# Nanobody mutations against a DUF427 domain-containing protein

Target sequence: MAIAKWNGVVLAESESVKEIEGNLYFPPESVNKEYLRESDTRSTCPWKGLAHYFDIVVNGEDNNDAAWSYPEPKEAAKEITGHFAFWKGVEVIP

Starting nanobody, numbered sequentially rather than by an antibody scheme: QVQLVETGGGLVQPGGSLRLSCTASGFPVRNWSMTWYRQAPGKQRELVAVIYASGGGTNYTDSVRGRFTISRDNTKNMVYLQMNSLKPEDTAVYYCNVWFSDSWGQGTQVTVSS

Structure prediction before any mutation:
């Protein structure tokens, strides 16, 4: 059971995470969307594709661009389509 | 649990108007880009309109631009599609969705016929 936590709340919890390049990717249904807000930030991975970023908003505090996802990944990363990964101080417990 | 429920469809004459409603639960519509799609019999589902999370901007497929308006009510957690100057070509089942959902609602039927 992997868990992602920040600022006193559980952002995601799943037994079905995928690990790629040291990051745990949580299935979209396991993520608490109440704490996420779309960001305009993007990045491109040569083999995963275009990453979309999200702010985490908890108790009036923002952790900007602290989550990312690949909604339309390249073929090599299709297994993590729509999965969320966390960084920037989010506690991720495998 | 994410749910999306579409209402407001019906039978209308060409040139008429309808307002579709989408009730969302499990996530706040203010934080996410929301999209209306439609599917006519025997055709693929197509994008109609999007309202973006940031800035409140909107975009439309060319065939509805100037006739349809997407909007949202963040207090009620709802998204709307105001459809004016309806044409027979607009006949379809209309769905709202958000990119992280792989589940579709039942949709709401819009029929434009004389």
């Amino acid at each position: 059971m992997a868990i992602a936590k920040w600022n006193g709340v559980v952002l995601a919890e799943s037994e079905s995470v995928k690990e790629i390049e040291g990051n745990l990717y949580f299935p979209p249904e396991s993520v608490n969307k109440e704490y996420l807000r779309e960001s305009d930030t993007r990045s491109t991975c040569p083999w995963k594709g275009l990453a979309h970023y999200f702010d985490i908003v908890v108790n009036g505090e923002d952790n900007n661009d602290a989550a990312w996802s690949y909604p339309e990944p390249k073929e090599a990363a299709k297994e993590i389509t729509g999965h969320f990964a966390f960084w920037k101080g989010v506690e991720v417990i495998p | 649990q994410v749910q999306l429920v579409e209402t407001g469809g019906g039978l209308v004459q060409p040139g008429g108007s309808l307002r579709l409603s989408c009730t969302a639960s499990g996530f706040p519509v203010r934080n996410w880009s929301m999209t209306w799609y439609r599917q006519a019999p025997g055709k693929q589902r197509e994008l109609v309109a999007v309202i973006y999370a940031s800035g409140g901007g909107t975009n439309y497929t060319d065939s509805v631009r100037g006739r349809f308006t997407i909007s949202r009510d963040n207090t009620k957690n709802m998204v709307y599609l105001q459809m004016n100057s309806l044409k027979p070509e607009d006949t379809a089942v209309y769905y709202c969705n958000v990119w992280f959902s792989d589940s579709w609602g039942q949709g709401t039927q819009v029929t434009v016929s004389s």

All structures and binding outcomes here are computed predictions, not measurements.

## F27→L + W99→Y

The binder's F27, in CDR1, rests against target K33. Its W99, in CDR3, lies over target F54, P71, G82 and F84. How does this pair of mutations affect predicted affinity?

Result: Predicted affinity increases over the starting design.

L27 still meets target K33. Y99 keeps the contacts with target F54, P71 and F84 and adds a hydrogen bond to S69, while binder W32 gains hydrogen bonds to the backbone of target K33 and L36. Tyrosine may suit this site by offering both a ring and a well-placed hydroxyl, though neither mutation is tested alone. Both carry forward into the best design so far.

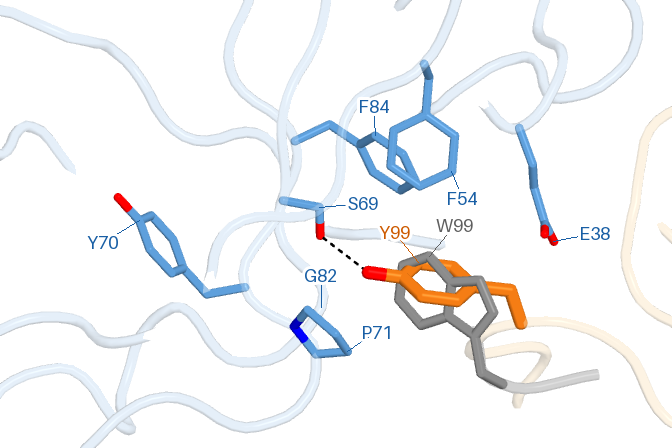
W99→Y, with the old side chain in gray, the new one in orange and target residues, including F54, S69, P71 and F84, in blue. Only one of the repeated predictions is pictured each time, with dashes for its possible hydrogen bonds; the text counts only contacts that most of the models share.

## G26→N + F100→Y

Binder G26, in CDR1, only grazes target K33 and E34. Binder F100, in CDR3, contacts target P28, P71, T81 and G82. What verdict would you give this candidate?

Result: Neutral; predicted binding is flat.

N26 brushes target E34, and Y100 keeps only P71. The lost contacts bring no evident penalty, so they may matter little. Neither mutation is kept.

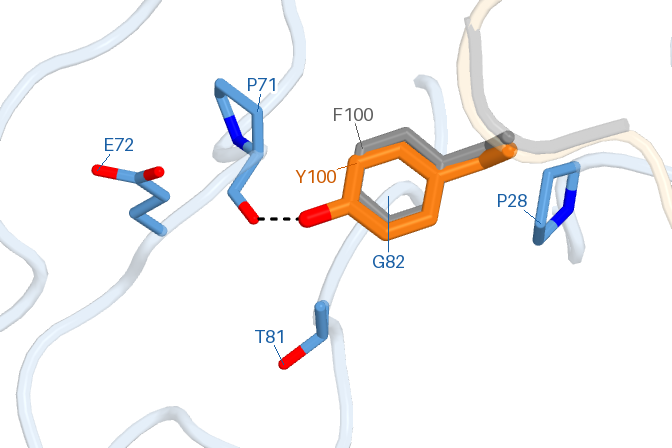
F100→Y with target P28, P71, T81 and G82.

## N31→W + S33→V

In CDR1, binder N31 touches target R37 and pairs backbone to backbone with E38, on a strand. Binder S33 hydrogen-bonds to E38 through both backbone and side chain. Is predicted binding preserved, improved or reduced?

Result: Greatly reduced.

No reliable binding arrangement emerges. Valine lacks the hydroxyl that bonds to target E38, a plausible cause, but this candidate alone cannot separate the mutations. Both are dropped.

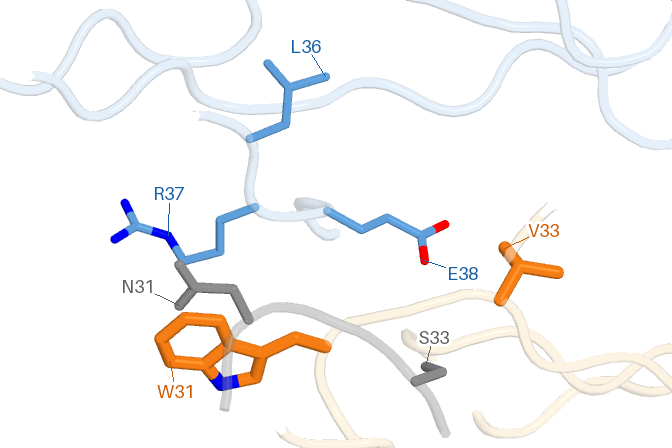
N31→W + S33→V with target L36, R37 and E38.

## Y99→R + F100→L

Binder Y99 sits against target F54, P71 and F84 and bonds to S69. Binder F100 reaches target P28, P71, T81 and G82. What consequence does replacing both rings have?

Result: Predicted binding becomes weaker.

R99 finds no lasting partner, while L100 contacts target F54 and P71. A flexible, charged arginine is probably a poor substitute on this largely nonpolar patch. The best design so far stands.

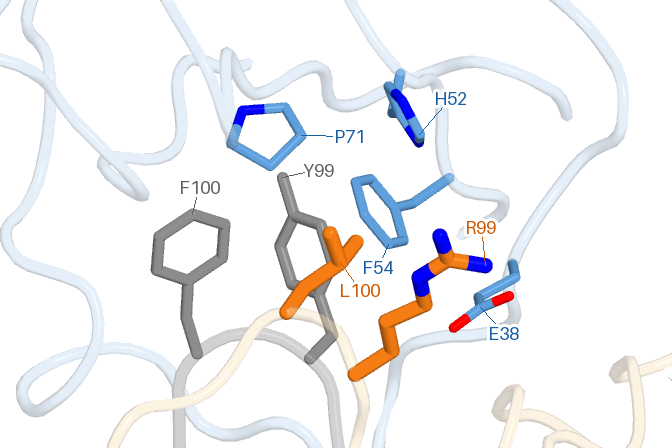
Y99→R + F100→L near target F54 and P71, with the old binder laid onto the new pose.

## L27→I + Y99→T

Binder L27 leans on target K33, and binder Y99 spans target F54, S69, P71 and F84. Is the candidate with smaller T99 and isomeric I27 a stronger binder?

Result: No, it is predicted to be weaker.

I27 retains target K33, but T99 hardly reaches P71. Binder F100 shifts onto target H52, F54 and F84, leaving P28 and G82. Threonine has a hydroxyl but seems too short to do tyrosine's job. Neither mutation is kept.

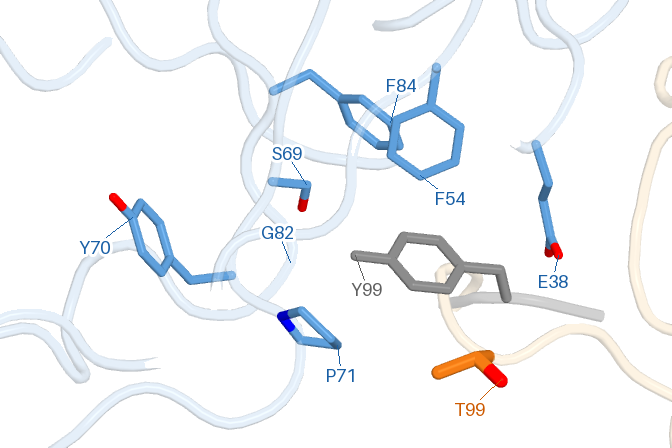
Y99→T with target F54, S69, P71 and F84.

## W32→V + S54→A

Binder W32, in CDR1, nestles among target K33, L36, E38 and F54 and bonds to the backbone of K33 and L36. Binder S54, in CDR2, hydrogen-bonds to target D40 in a loop. Is this candidate predicted to be the better binder?

Result: No, predicted far worse.

The complex is too uncertain to assign contacts. Valine cannot cover the surface that tryptophan does, and alanine loses the hydroxyl, so either could contribute. Both are discarded.

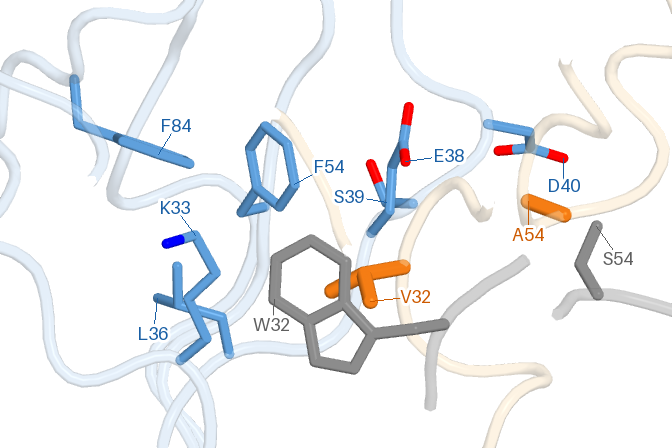
W32→V + S54→A with target K33, L36, D40 and F54.

## P28→T + Y99→W

The binder's P28, in CDR1, touches target E34. Binder Y99, which bonds to target S69 beside F54, P71 and F84, reverts to tryptophan. What is the effect on predicted affinity?

Result: It decreases sharply.

The binder has no dependable placement. Tryptophan gives up the hydroxyl, but the starting design docks with W99, so losing the proline's constraint on CDR1 may also matter. The best design so far is unchanged.

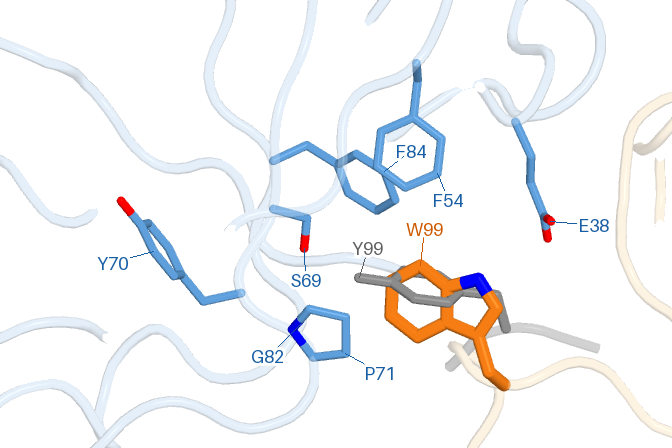
Y99→W with target F54, S69, P71 and F84.

## S54→A + F100→N

Binder S54 bonds to target D40, and binder F100 lies against target P28, P71, T81 and G82. What is your verdict on these mutations?

Result: Unfavourable; predicted binding goes down.

A54 makes no consistent contact, and polar N100 touches only target P71. Either loss could explain the drop, and neither mutation is kept. This candidate still docks with A54, which points to W32→V as the main problem in their earlier pairing.

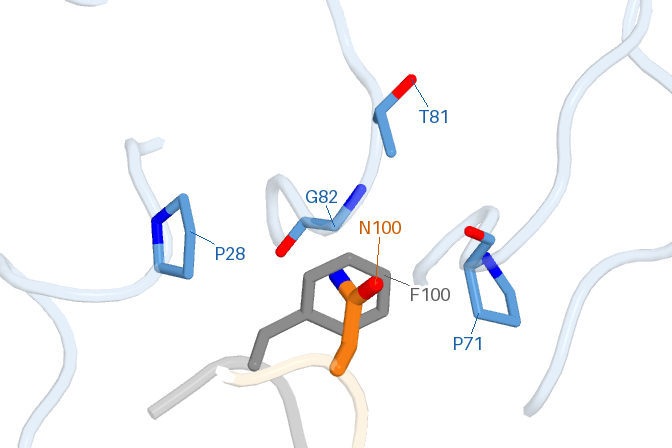
F100→N with target P28, P71, T81 and G82.

## S33→D + S54→A

These binder serines both bond to target acids, S33 to E38 and S54 to D40. Does replacing them preserve, improve or reduce predicted binding?

Result: Predicted binding is greatly reduced.

No convincing complex forms. Since A54 can still dock, D33 is the likelier culprit: it would put a negative charge beside target E38. Both mutations are dropped.

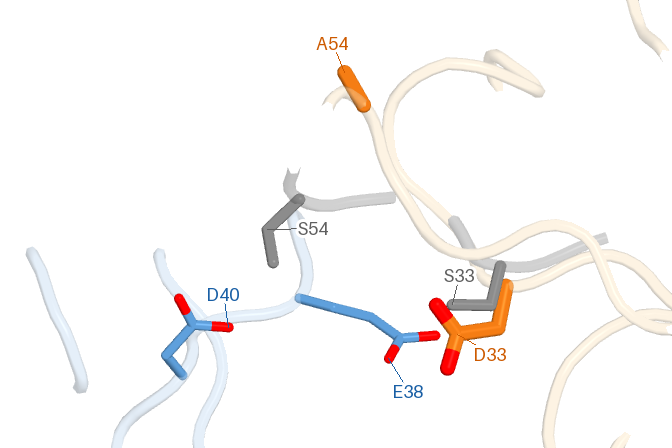
S33→D + S54→A with target E38 and D40.

## P28→T + W32→S

Binder P28 meets target E34, while binder W32 contacts target K33, L36, E38 and F54. What do these CDR1 mutations mean for binding?

Result: Predicted binding becomes much weaker.

The binder's position is unresolved. Serine would leave most of the tryptophan's space empty, although T28 also appears in an earlier candidate that fails to dock, so the blame may be shared. Neither carries forward.

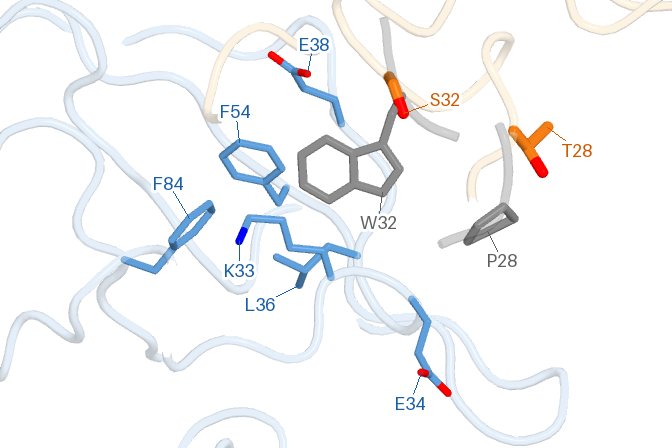
P28→T + W32→S with target K33, E34, L36 and F54.

## G26→A + S33→R

Binder G26 lies at the fringe, near target K33 and E34. Binder S33 hydrogen-bonds to target E38. Does this candidate bind more strongly?

Result: No, it is predicted to bind far more weakly.

Arginine could in principle pair with glutamate, yet no trustworthy arrangement appears. Position 26 accepts asparagine, so the likelier explanation is that arginine is too long for the serine's place. The candidate is set aside.

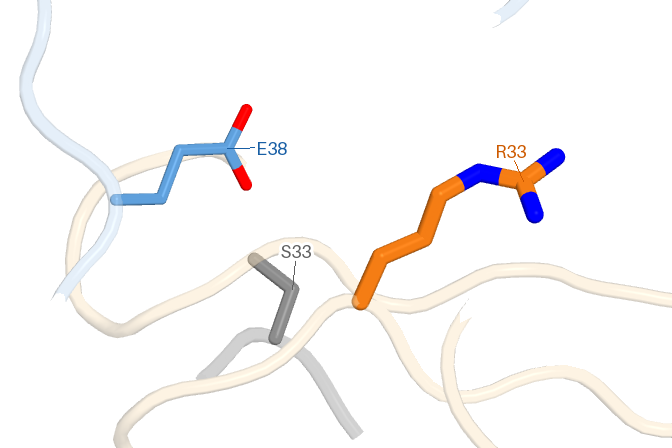
S33→R with target E38.

## S33→N + D102→N

Binder S33 bonds to target E38. Binder D102, in CDR3, sits near the like charge of target E29. Is the candidate with asparagine at both positions predicted to be better?

Result: No, predicted far worse.

Again the docking is uncertain. Removing a repulsion should help if anything, so suspicion falls on N33. Even a neutral hydrogen-bond donor may not reproduce serine's fit. Neither mutation is kept.

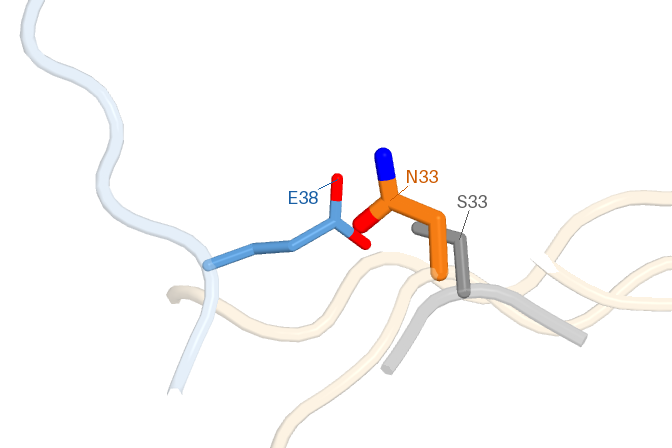
S33→N with target E38.

## G26→K + W32→H

Binder G26 skims target K33 and E34. Binder W32 lies against target K33, L36, E38 and F54, with hydrogen bonds to the target backbone. How does predicted affinity respond?

Result: It falls steeply.

No binding mode can be assigned with confidence. Histidine is aromatic but smaller and more polar, and probably cannot fill the tryptophan's site. K26 might also repel target K33. The best design so far remains.

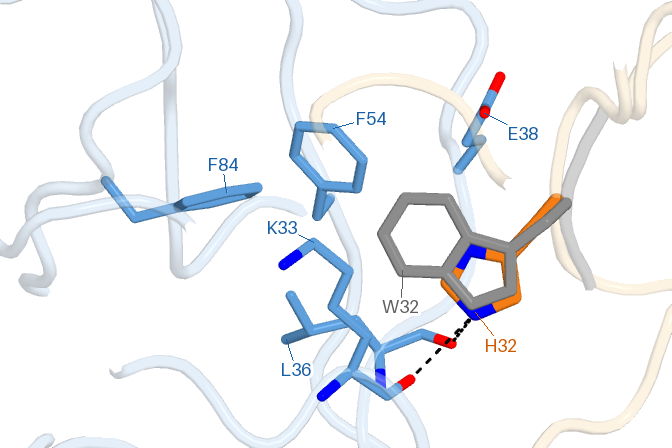
W32→H with target K33, L36, E38 and F54.

## N31→W + S54→I

Binder N31 touches target R37 and pairs with the E38 backbone. Binder S54 bonds to target D40. What verdict do these more hydrophobic residues earn?

Result: Favourable; predicted binding goes up.

W31 keeps the backbone bond and the R37 contact and extends to target V57. I54 trades the hydrogen bond for contact with target S39 and D40. Greater surface coverage may explain the gain, though the mutations' shares are unknown. W31's presence here also implicates S33→V in their earlier pairing. W31 and I54 join the best design so far.

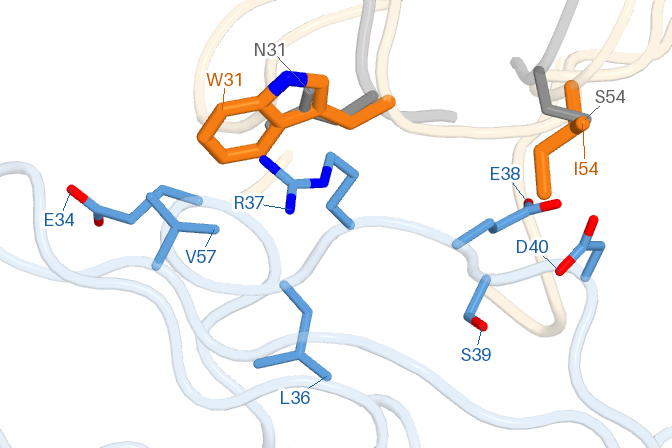
N31→W + S54→I with target R37, E38, S39, D40 and V57.

## W31→N + Y99→W

Binder W31 covers target R37 and V57. Binder Y99 contacts target F54, P71, G82 and F84 and bonds to S69. With both starting residues restored, is predicted binding preserved, improved or reduced?

Result: Reduced, by a large margin.

N31 loses target V57, and W99 loses S69 and G82. Binder F100 also slips off target P28, T81 and G82. I54 is still present, which suggests that W31, Y99 or both supply much of the earlier gains. Neither reversion is kept.

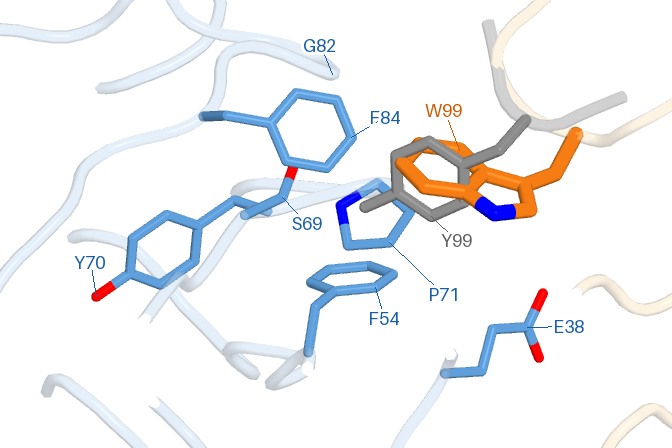
Y99→W with target F54, S69, P71, G82 and F84.

## L27→F + F100→V

Binder L27 rests on target K33, and binder F100 touches target P28, P71, T81 and G82. What follows from restoring one phenylalanine and removing the other?

Result: Predicted binding becomes stronger.

F27 meets target K33 just as leucine does. V100 keeps only target P71 and G82, while binder W31 adds target L36. A compact residue at 100 may let the interface settle, but the contacts do not clearly explain the gain. Both mutations enter the best design so far.

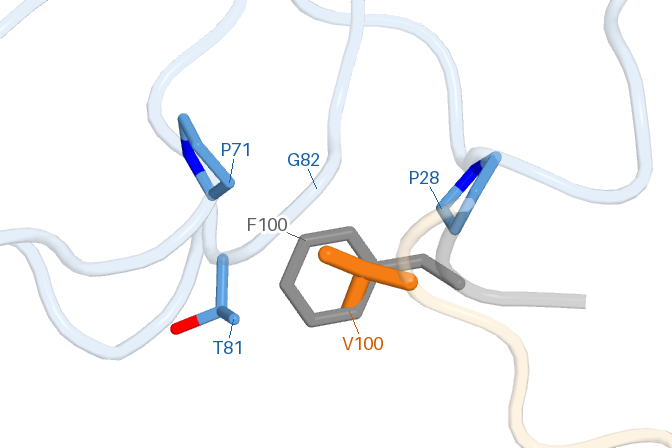
F100→V with target P28, P71, T81 and G82.

## W31→V + W32→K

Binder W31 lies along target L36, R37 and V57. Binder W32 contacts target K33, L36, F54 and F84. Is the candidate lacking both tryptophans a stronger binder?

Result: No, it is predicted to be far weaker.

It has no credible docked position. Much aromatic surface disappears, and K32 would bring positive charge near target K33. Since the smaller N31 permits docking, position 32 is probably the more serious loss. Both are rejected.

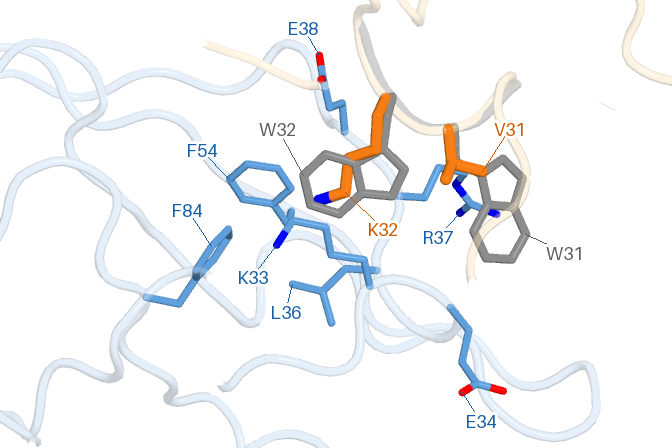
W31→V + W32→K near target K33, L36, R37 and F54, with the variant laid onto the earlier design's pose.

## W31→N + Y99→M

Binder W31 contacts target L36, R37 and V57. Binder Y99 covers the patch around target F54, P71 and F84 and bonds to S69. Is this candidate predicted to bind better?

Result: No, predicted far worse.

N31 bonds to the target L36 backbone but loses V57. M99 moves to target E38 and H52, and binder V100 picks up target K33 and F84. These new contacts apparently cannot replace those of the rings. The best design so far holds.

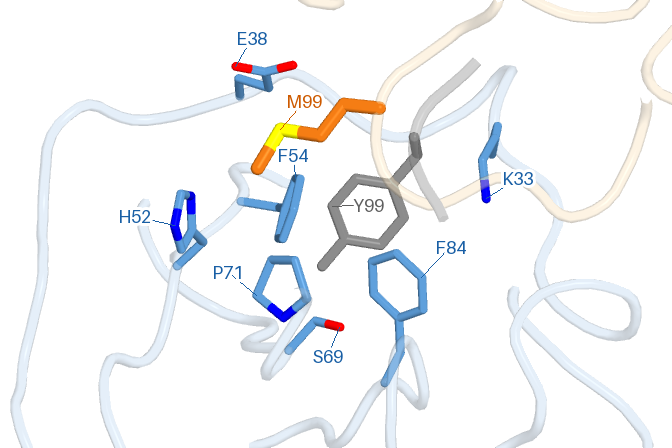
Y99→M with target E38, H52, F54, S69 and F84.

## G26→T + Y99→R

Binder G26 lightly touches target K33 and E34. Binder Y99 sits against target F54, S69, P71, G82 and F84. What happens to predicted affinity?

Result: It decreases.

T26 stays marginal, near target E34. R99 forms a salt bridge with target E72 but abandons the tyrosine's patch, and binder V100 gains target T81. An exposed charge pair probably repays too little of the lost packing. Neither mutation is kept.

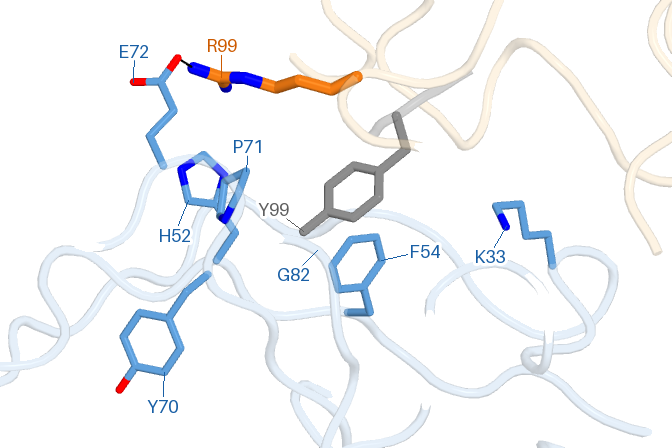
Y99→R with target F54, P71, E72 and G82.

## The best design and what the target wants

The best design overall comes from the L27→F + F100→V candidate: QVQLVETGGGLVQPGGSLRLSCTASGFPVRWWSMTWYRQAPGKQRELVAVIYAIGGGTNYTDSVRGRFTISRDNTKNMVYLQMNSLKPEDTAVYYCNVYVSDSWGQGTQVTVSS

Relative to the start, it carries N31→W + S54→I + W99→Y + F100→V. It is predicted to bind far better, with moderate confidence in the modelled interface.

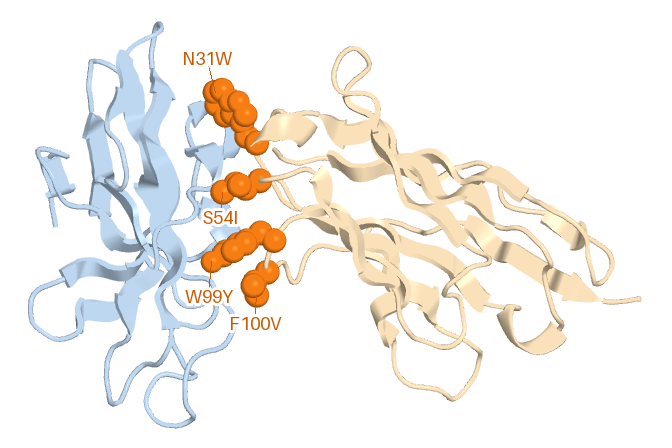
The whole final complex, with the target in pale blue, the binder in pale orange and side chains that differ from the start as orange spheres.

The predictions favour an interface built on binder positions 31 to 33 and 99. Keep W32 against target K33, L36, F54 and F84, and keep the small hydroxyl of S33 for target E38. Every candidate that replaces either loses reliable docking. At 31, they favour tryptophan covering target L36, R37 and V57, with its backbone paired to E38. At 99, they favour tyrosine, whose ring meets target F54, P71 and F84 while its hydroxyl reaches S69.

Around this core, the predictions lean towards nonpolar binder residues: phenylalanine or leucine at 27 beside target K33, isoleucine at 54 against target S39 and D40, and valine at 100 by target P71 and G82. These preferences are less certain because the mutations come in pairs. Binder position 26 shows no benefit from change, and binder P28 is safest left alone. Above all, the predictions argue against shrinking W32, adding bulk or charge at 33, or trading Y99 for a short, flexible or charged side chain.